# Editing a helical minibinder against a DUF1566 protein

How can a small, acidic protein grip a surface where oily and aromatic side chains lie among charged ones? Covering the oily groups is favorable, but any polar group that loses its water needs a new partner. That is the problem posed by our target, a DUF1566 domain-containing protein from a Methylococcaceae bacterium. The binder has 69 residues, with two helices joined by a loop.

Target sequence: MTIKKTILIGSLFLIFSVMSSQSSAARIVLPLCADYFKKQPEGRYQVNEKGTVYDTQTGLTWFRCNIGEQVDSNGGCQGRATRFTWTEAQKFAPTAELAGLSGWRVPTVDELKEINETECRNPSIDSRVFPTIKGDIYWSSEENFWIGVFAWGVFFYNKSDFSRHRKDTPYFLMLVRD

Starting binder sequence: MTRKEEIYAAFLASLDVLDEVYEALMEAATDDGDDDDAPQDIMELYNQLQDELVRISGEAMEEEEEKEQ

In silico complex, binder last:
């Protein structure tokens, strides 16, 4: 009893102490991507009315919407995004038929980072192209090699890099095809 | 359970607590509509704490393996 209470209290104290010792230096706050892209040229992405996005820089085709949403008659995204555990995402992706296409897969970390913007934030993506992507974590296809409990996700809030997440935690999903 | 297995179970339990705290802090930081550095700072702290938990647990489990030899 005493040992269990000490471990729990010690864990909470360590987390609180580390967070309370953070000092913030003044940072440059990036503009919202919705505002940033009002001033940026178009042409990197070819958006299709069926809800695909061809990225001319990578040659990849993305599904425009979060998985769980539906493409409307104008190629926009409606409904609610579904969260997936990592294992569910890996099982779902190859079975997906989206925009009349098959051959979908969970993107790699590097593929997600290619569409994750570094000059604007929240969500850190071109919202003219990906109108409903959330400033949140999206699963990649990549396991963390070290323990196997983790997989990698990409945080679309700020120019965040990839991060480790437990496979059992449900996060959002985008799909890509070659 | 072996001592090594107890250490691994404690590691997993610690991750559960960390994930719960992270999720609550991130939800609070994003719910009020402030566009500041708090979500980025929370993500960075989360990664650092995961790295330390992995390191400490790995060292403790390795030490137990040496005792078994």
């Amino acid at each position: 009893m005493t040992i269990k209470k000490t471990i729990l209290i010690g864990s909470l104290f360590l987390i609180f102490s580390v967070m309370s010792s953070q000092s913030s230096a003044a940072r440059i706050v990036l503009p919202l991507c919705a505002d940033y892209f009002k001033k940026q040229p178009e042409g990197r992405y070819q958006v299709n009315e069926k809800g695909t996005v061809y990225d001319t820089q990578t040659g990849l085709t993305w599904f425009r919407c979060n998985i769980g949403e539906q493409v409307d008659s104008n190629g926009g995204c409606q409904g609610r995004a579904t969260r997936f555990t990592w294992t569910e995402a890996q099982k779902f992706a190859p079975t997906a038929e989206l925009a009349g296409l098959s051959g979908w897969r969970v993107p790699t970390v590097d593929e997600l980072k290619e569409i994750n913007e570094t000059e604007c934030r929240n969500p850190s993506i071109d919202s003219r192209v990906f109108p409903t992507i959330k400033g949140d974590i999206y699963w990649s296809s990549e396991e963390n090699f070290w323990i196997g409990v983790f997989a990698w996700g990409v945080f679309f809030y700020n120019k965040s890099d990839f991060s480790r997440h437990r496979k059992d935690t449900p996060y959002f999903l985008m799909l890509v095809r070659d | 359970m072996t001592r090594k297995e107890e250490i691994y179970a404690a590691f997993l339990a610690s991750l559960d607590v960390l994930d719960e705290v992270y999720e609550a802090l991130m939800e609070a930081a994003t719910d009020d509509g402030d566009d500041d550095d708090a979500p980025q700072d929370i993500m960075e702290l989360y990664n650092q704490l995961q790295d330390e938990l992995v390191r400490i647990s790995g060292e403790a489990m390795e030490e137990e393996e040496e005792k078994e030899q």

Structures and binding changes alike are computed predictions, not laboratory measurements. Each mutant is made from the best design so far, called the incumbent, and compared with it.

## Mutant 1: Q40H and L49P

Q: Which predicted label fits Q40H with L49P: beneficial, detrimental or neutral?

A: Neutral, so the starting design stays. Both edits lie in binder helix 2, where proline would ordinarily strain the backbone. Neither design can be placed reliably on the target, so there are no contacts to compare.

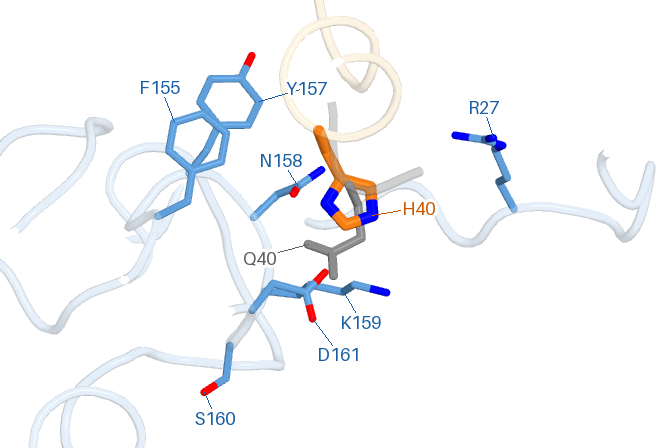
Q40H near target Phe155, Tyr157 and Asn158, with the old side chain gray, the new one orange and target residues blue. Dashes in these pictures mark polar contacts in a single prediction; the description keeps to bonds found in a majority of the models.

## Mutant 2: Q50F

Q: Is Q50F a neutral edit as far as predicted binding goes?

A: No, it is predicted to be detrimental, and it is dropped. An aromatic ring replaces a polar amide in binder helix 2. Docking is uncertain before and after, leaving the loss unexplained.

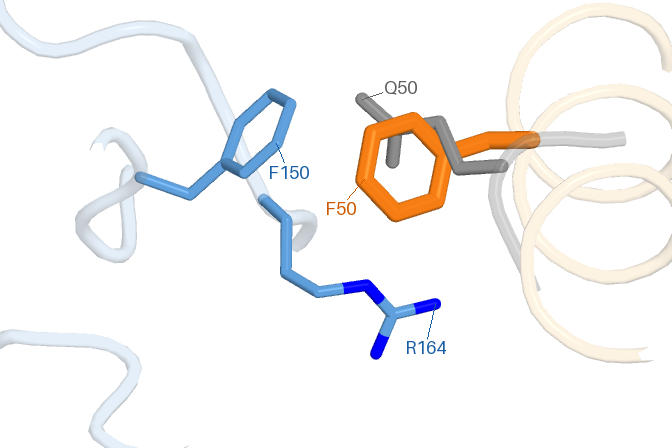
Q50F beside target Phe150 and Arg164.

## Mutant 3: D19E, L25H, D35E and D51T

Q: In what direction, if any, would D19E, L25H, D35E and D51T move modelled binding?

A: Downward, so none is kept. The binder's acidic side chains lengthen at 19 in helix 1 and 35 in the loop, Leu25 becomes more polar, and helix 2 loses a charge at 51. No dependable contacts single out a cause.

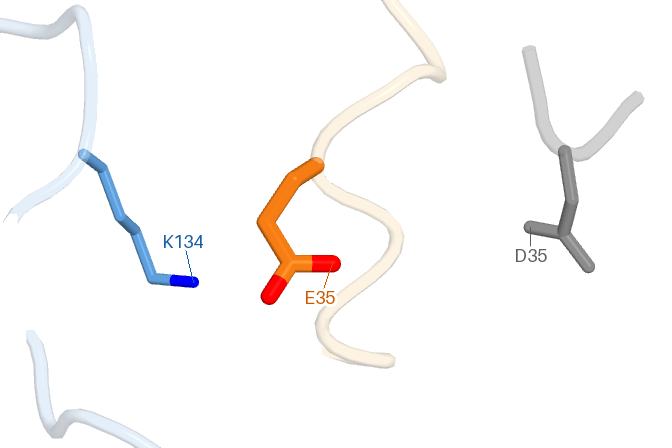
D35E near target Lys134, with the old binder laid onto the new pose.

## Mutant 4: N47D

Q: Is the target expected to be bound less tightly after N47D?

A: Yes, less tightly, and Asn47 stays. The edit preserves side-chain size but adds a negative charge to the binder's already acidic helix 2. Charge may matter, though neither design docks clearly enough to show how.

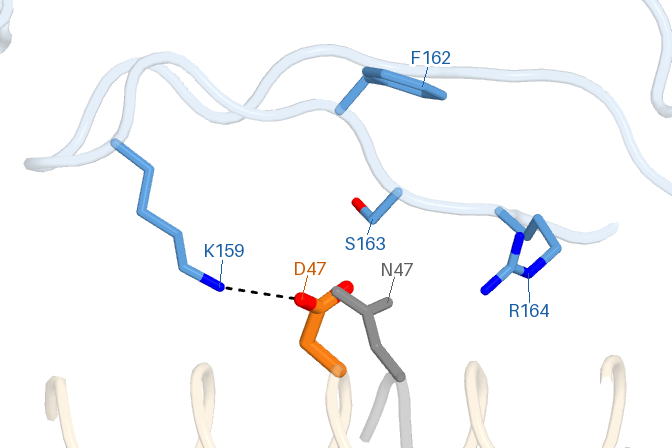
N47D with target Lys159, Phe162, Ser163 and Arg164.

## Mutant 5: Q40R

Q: How does Q40R look for binding?

A: Unremarkable, with predicted binding about unchanged. A long, positive side chain near the start of helix 2 leaves the binder's placement unresolved, and the incumbent stands.

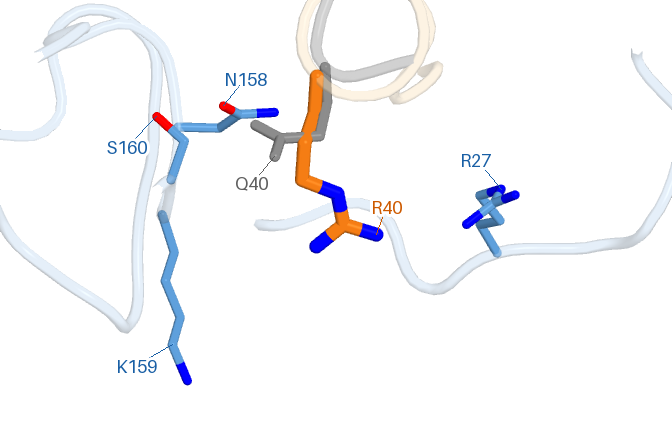
Q40R among target Arg27, Asn158, Lys159 and Ser160.

## Mutant 6: D41N and Q50W

Q: What is the predicted effect of D41N with Q50W on complex formation?

A: It is disfavored, and both edits are dropped. Binder helix 2 loses a negative charge and gains a bulky indole ring. Without a trustworthy complex, their effects cannot be traced to contacts.

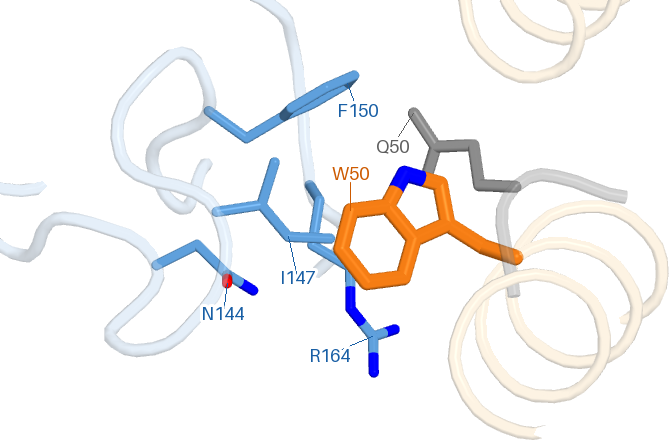
Q50W with target Asn144, Ile147, Phe150 and Arg164.

## Mutant 7: Q48E and Q50F

Q: Is Q48E with Q50F predicted to be beneficial, detrimental or neutral?

A: Detrimental, so the incumbent stays. Adding an acid to binder helix 2 does not rescue the phenylalanine tried in mutant 2, and the binding geometry remains uncertain.

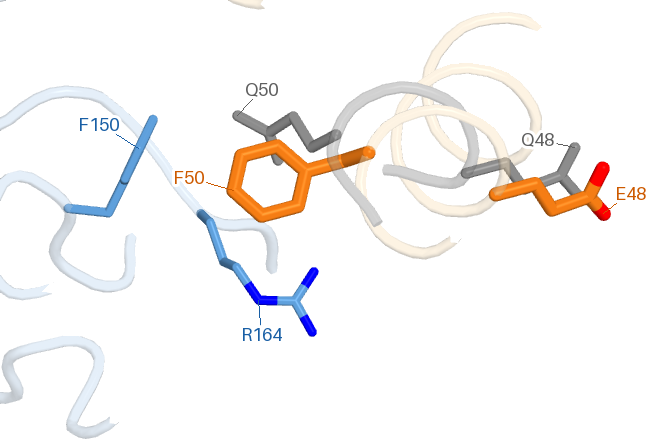
Q50F and Q48E, shown with target Phe150 and Arg164.

## Mutant 8: V17M and L45Y

Q: Is V17M with L45Y neutral for computed binding?

A: Yes, roughly neutral, and neither edit is kept. Binder helix 1 gains a flexible methionine and helix 2 a tyrosine, but these larger side chains produce no well-defined complex.

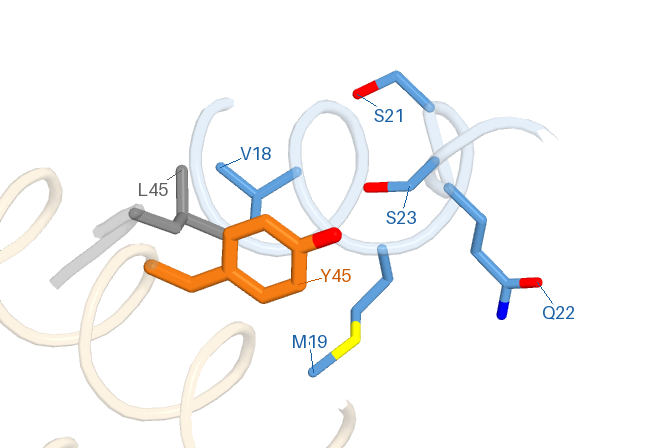
L45Y near target Val18, Met19 and Gln22.

## Mutant 9: L49G

Q: Which way, if at all, would L49G move predicted binding?

A: Upward, and this mutant becomes the incumbent. The binder now has a credible placement, yet its Gly49, in helix 2, makes no consistent contact with the target, so the benefit is presumably indirect. Losing leucine may not be enough by itself, since proline here, alongside Q40H, brings no gain. Perhaps glycine permits an adjustment that rigid proline does not.

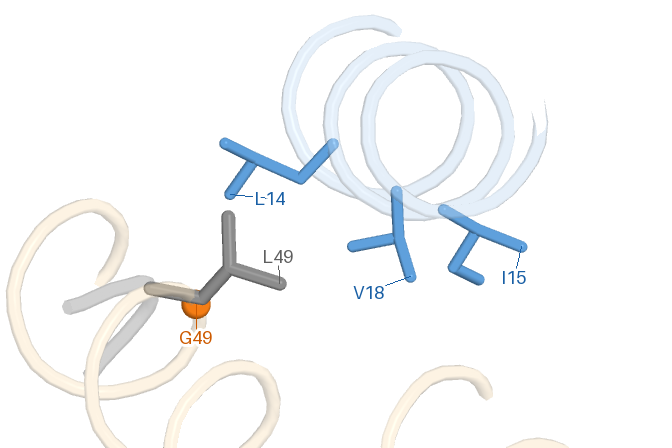
L49G with target Leu14, Ile15 and Val18.

## Mutant 10: Q40G and I42V

Q: Will the modelled grip on the target be looser after Q40G and I42V?

A: No, it is predicted to be tighter, and both helix 2 edits carry forward. Binder Gln40 rests against target Asn158, whereas Gly40 only grazes Phe155, Tyr157 and Asn158. Binder position 42 has no lasting target contact with either side chain. Less bulk may ease the approach to this target loop, but the edits are not tested separately.

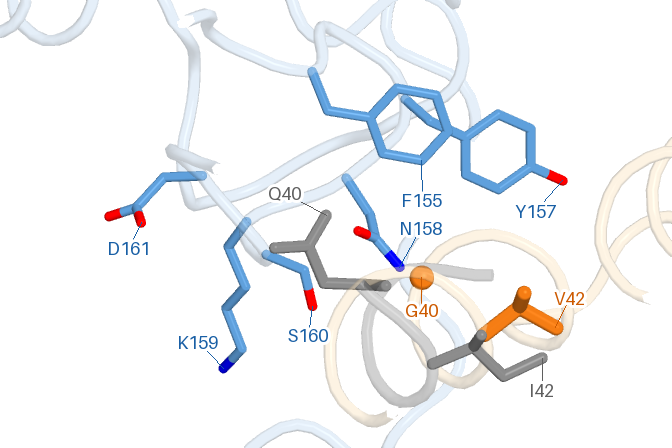
Q40G and I42V, shown with target Phe155, Tyr157 and Asn158.

## Mutant 11: L15H, D19N, D37N and S57L

Q: How do L15H, D19N, D37N and S57L look for binding?

A: Promising: predicted binding improves, and all four join the incumbent. In binder helix 1, His15 lies against target Phe150 just as leucine does, while D19N gives up a salt bridge to target Arg166.

In helix 2, binder Asn37 settles against target Val29, which aspartate only brushes. Binder Leu57 meets target Ile147, a hydrophobic pairing that replaces serine's faint contact with Trp146. The unedited binder Tyr46 also gains a hydrogen bond to the backbone of target Arg164. These gains plausibly outweigh the lost salt bridge, though no single edit can take the credit.

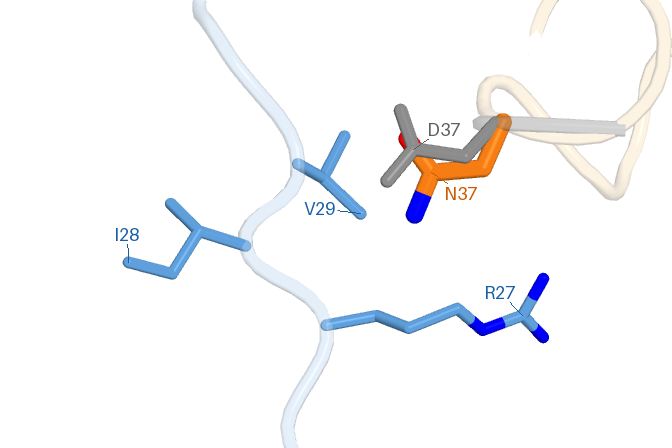
D37N beside target Arg27, Ile28 and Val29, with the old binder laid onto the new pose.

## Mutant 12: N37V and N47F

Q: What outcome is predicted for complex formation after N37V and N47F?

A: It is strongly disfavored, so both asparagines stay. In the incumbent's helix 2, Asn37 contacts target Val29 and Asn47 contacts target Ser163. With hydrophobic replacements, the binder no longer docks reliably. Phenylalanine may be too bulky and nonpolar beside serine, but valine could also be responsible.

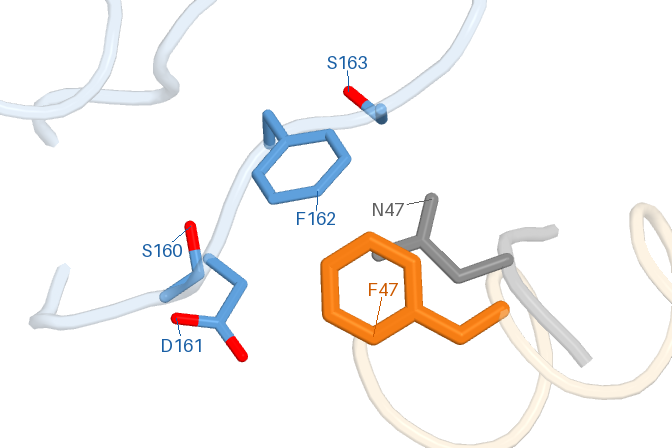
N47F with target Ser160, Asp161, Phe162 and Ser163.

## Mutant 13: L57V

Q: Which label does the prediction give L57V: beneficial, detrimental or neutral?

A: Detrimental, so leucine remains. Binder Leu57 reaches from helix 2 to target Ile147, while valine loses that contact and merely skims target Ile7. Both are hydrophobic, which suggests that reach matters here. Valine's lower preference for helices may also contribute.

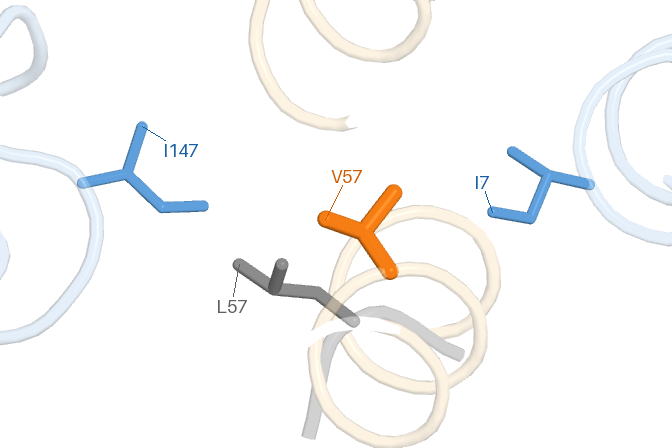
L57V with target Ile7 and Ile147.

## Mutant 14: S14H and Y46T

Q: Is S14H with Y46T neutral as far as modelled binding goes?

A: No, it is highly detrimental and is discarded. Binder Ser14, in helix 1, scarcely meets target Leu8, but Tyr46, in helix 2, leans on target Ser163 and hydrogen-bonds to the Arg164 backbone. The mutant has no dependable placement. Threonine's much shorter reach is a likely cause, although the histidine cannot be ruled out.

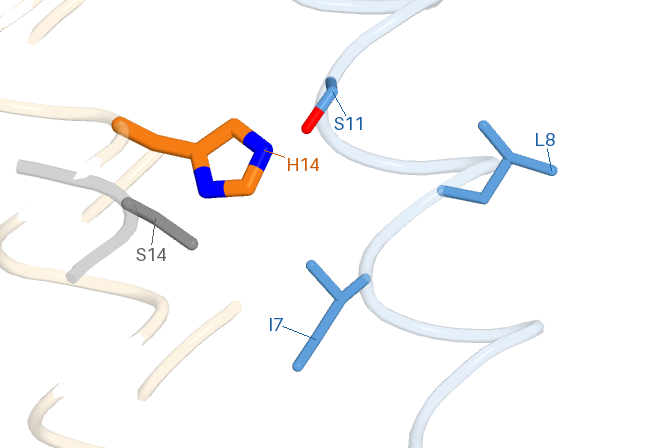
S14H near target Ile7, Leu8 and Ser11.

## Mutant 15: L18P and M43Q

Q: In what direction, if any, would L18P and M43Q move computed binding?

A: Sharply downward, so neither is kept. Binder Met43, in helix 2, nestles against target Ile137 and Phe155, an oily patch that should suit glutamine poorly. Binder Leu18 has no persistent target contact, but proline could kink helix 1. Either edit might explain why the docking becomes uncertain.

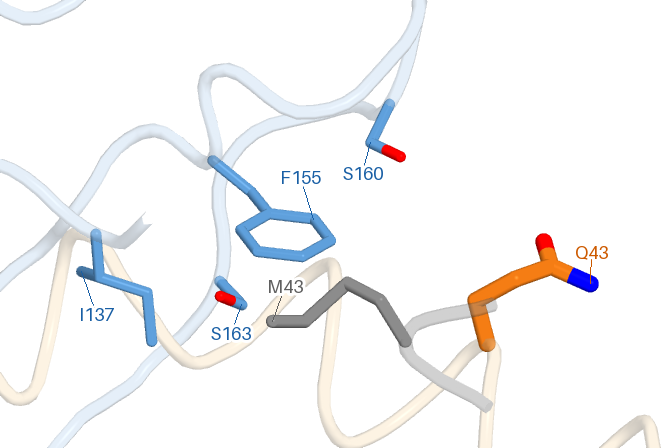
M43Q near target Ile137 and Phe155, with the mutant laid onto the earlier design's pose.

## Mutant 16: H15L and G40Q

Q: Is the target predicted to be bound less tightly after H15L and G40Q?

A: Yes, less tightly, and the incumbent holds. Both edits restore starting residues. Binder Leu15 keeps the helix 1 contact with target Phe150, and Gln40 in helix 2 presses on target Asn158 and Lys159, where glycine only skirts the loop. Elsewhere, binder Tyr8 loses target Ile147, and binder Tyr46 loses its hydrogen bond to the Arg164 backbone. The pair may shift the binder, adding local contact at the expense of distant ones.

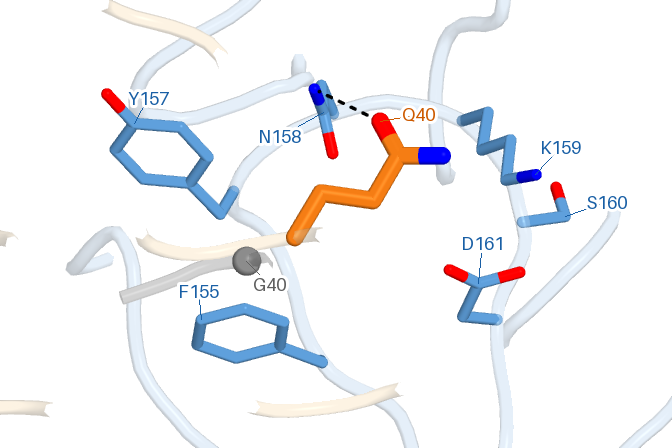
G40Q with target Phe155, Tyr157, Asn158 and Lys159.

## Mutant 17: E44D and Q50F

Q: How do E44D and Q50F look for binding?

A: Very promising: predicted binding improves greatly, and both helix 2 edits are kept. Binder Phe50 gives up glutamine's hydrogen bond to the backbone of target Arg164, but still lies against that residue and also reaches target Phe150. Binder Asp44 sits near the like-charged target Asp161, hardly an obvious advantage over Glu44, which has no regular partner. Elsewhere, binder Leu12, Asp35 and Asn37 gain contacts with target Phe150, Leu32 and Arg27, respectively.

Aromatic packing is an appealing explanation, yet Q50F is unfavorable in mutants 2 and 7, as is the pair containing Q50W. The ring may help only once other edits have seated the binder, and its contribution cannot be separated from that of E44D.

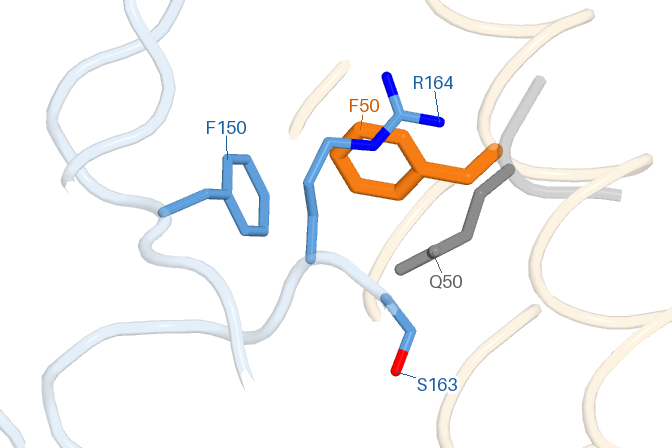
Q50F with target Phe150, Ser163 and Arg164.

## The final design

Mutant 17 is the best design overall, with a confidently modelled interface and far better predicted binding than the start. It carries L15H, D19N, D37N, Q40G, I42V, E44D, L49G, Q50F and S57L.

Final binder sequence: MTRKEEIYAAFLASHDVLNEVYEALMEAATDDGDDDNAPGDVMDLYNQGFDELVRILGEAMEEEEEKEQ

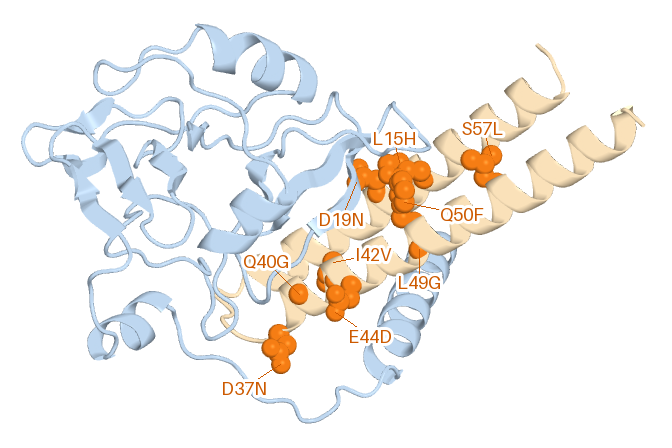
The final complex, with the target pale blue, the binder pale orange and side chains that differ from the start as orange spheres.

## What this target wants from a binder

The predictions favor hydrophobic and aromatic cover for two target patches. Around Ile147 and Phe150, the binder supplies Tyr8, Phe11, Leu12, His15 and Phe50. Around Ile137, Phe155 and Tyr157, it supplies Met26, Pro39 and Met43. Leucine is preferred to valine at binder position 57, although its Ile147 contact is not evident in the final complex.

The favored design also provides polar partners. Binder Tyr46 and Asn47 hydrogen-bond to the target backbone at Arg164 and Phe162, suggesting a need for a long, hydrogen-bonding aromatic and a neutral amide. Binder Asp16, Asp35, Asp41 and Asp51 form salt bridges with target Arg166, Arg121, Arg27 and Arg164, respectively, though none is tested alone.

The predictions favor glycine at binder position 49 and, in combination with other edits, at 40. They argue against an acid at 47 in the starting design and, on the evidence of paired edits, against a bulky ring at 47, a short side chain at 46, a polar one at 43 and proline within helix 1. These preferences depend on context: phenylalanine at 50 weakens predicted binding in the starting design yet belongs to the best one.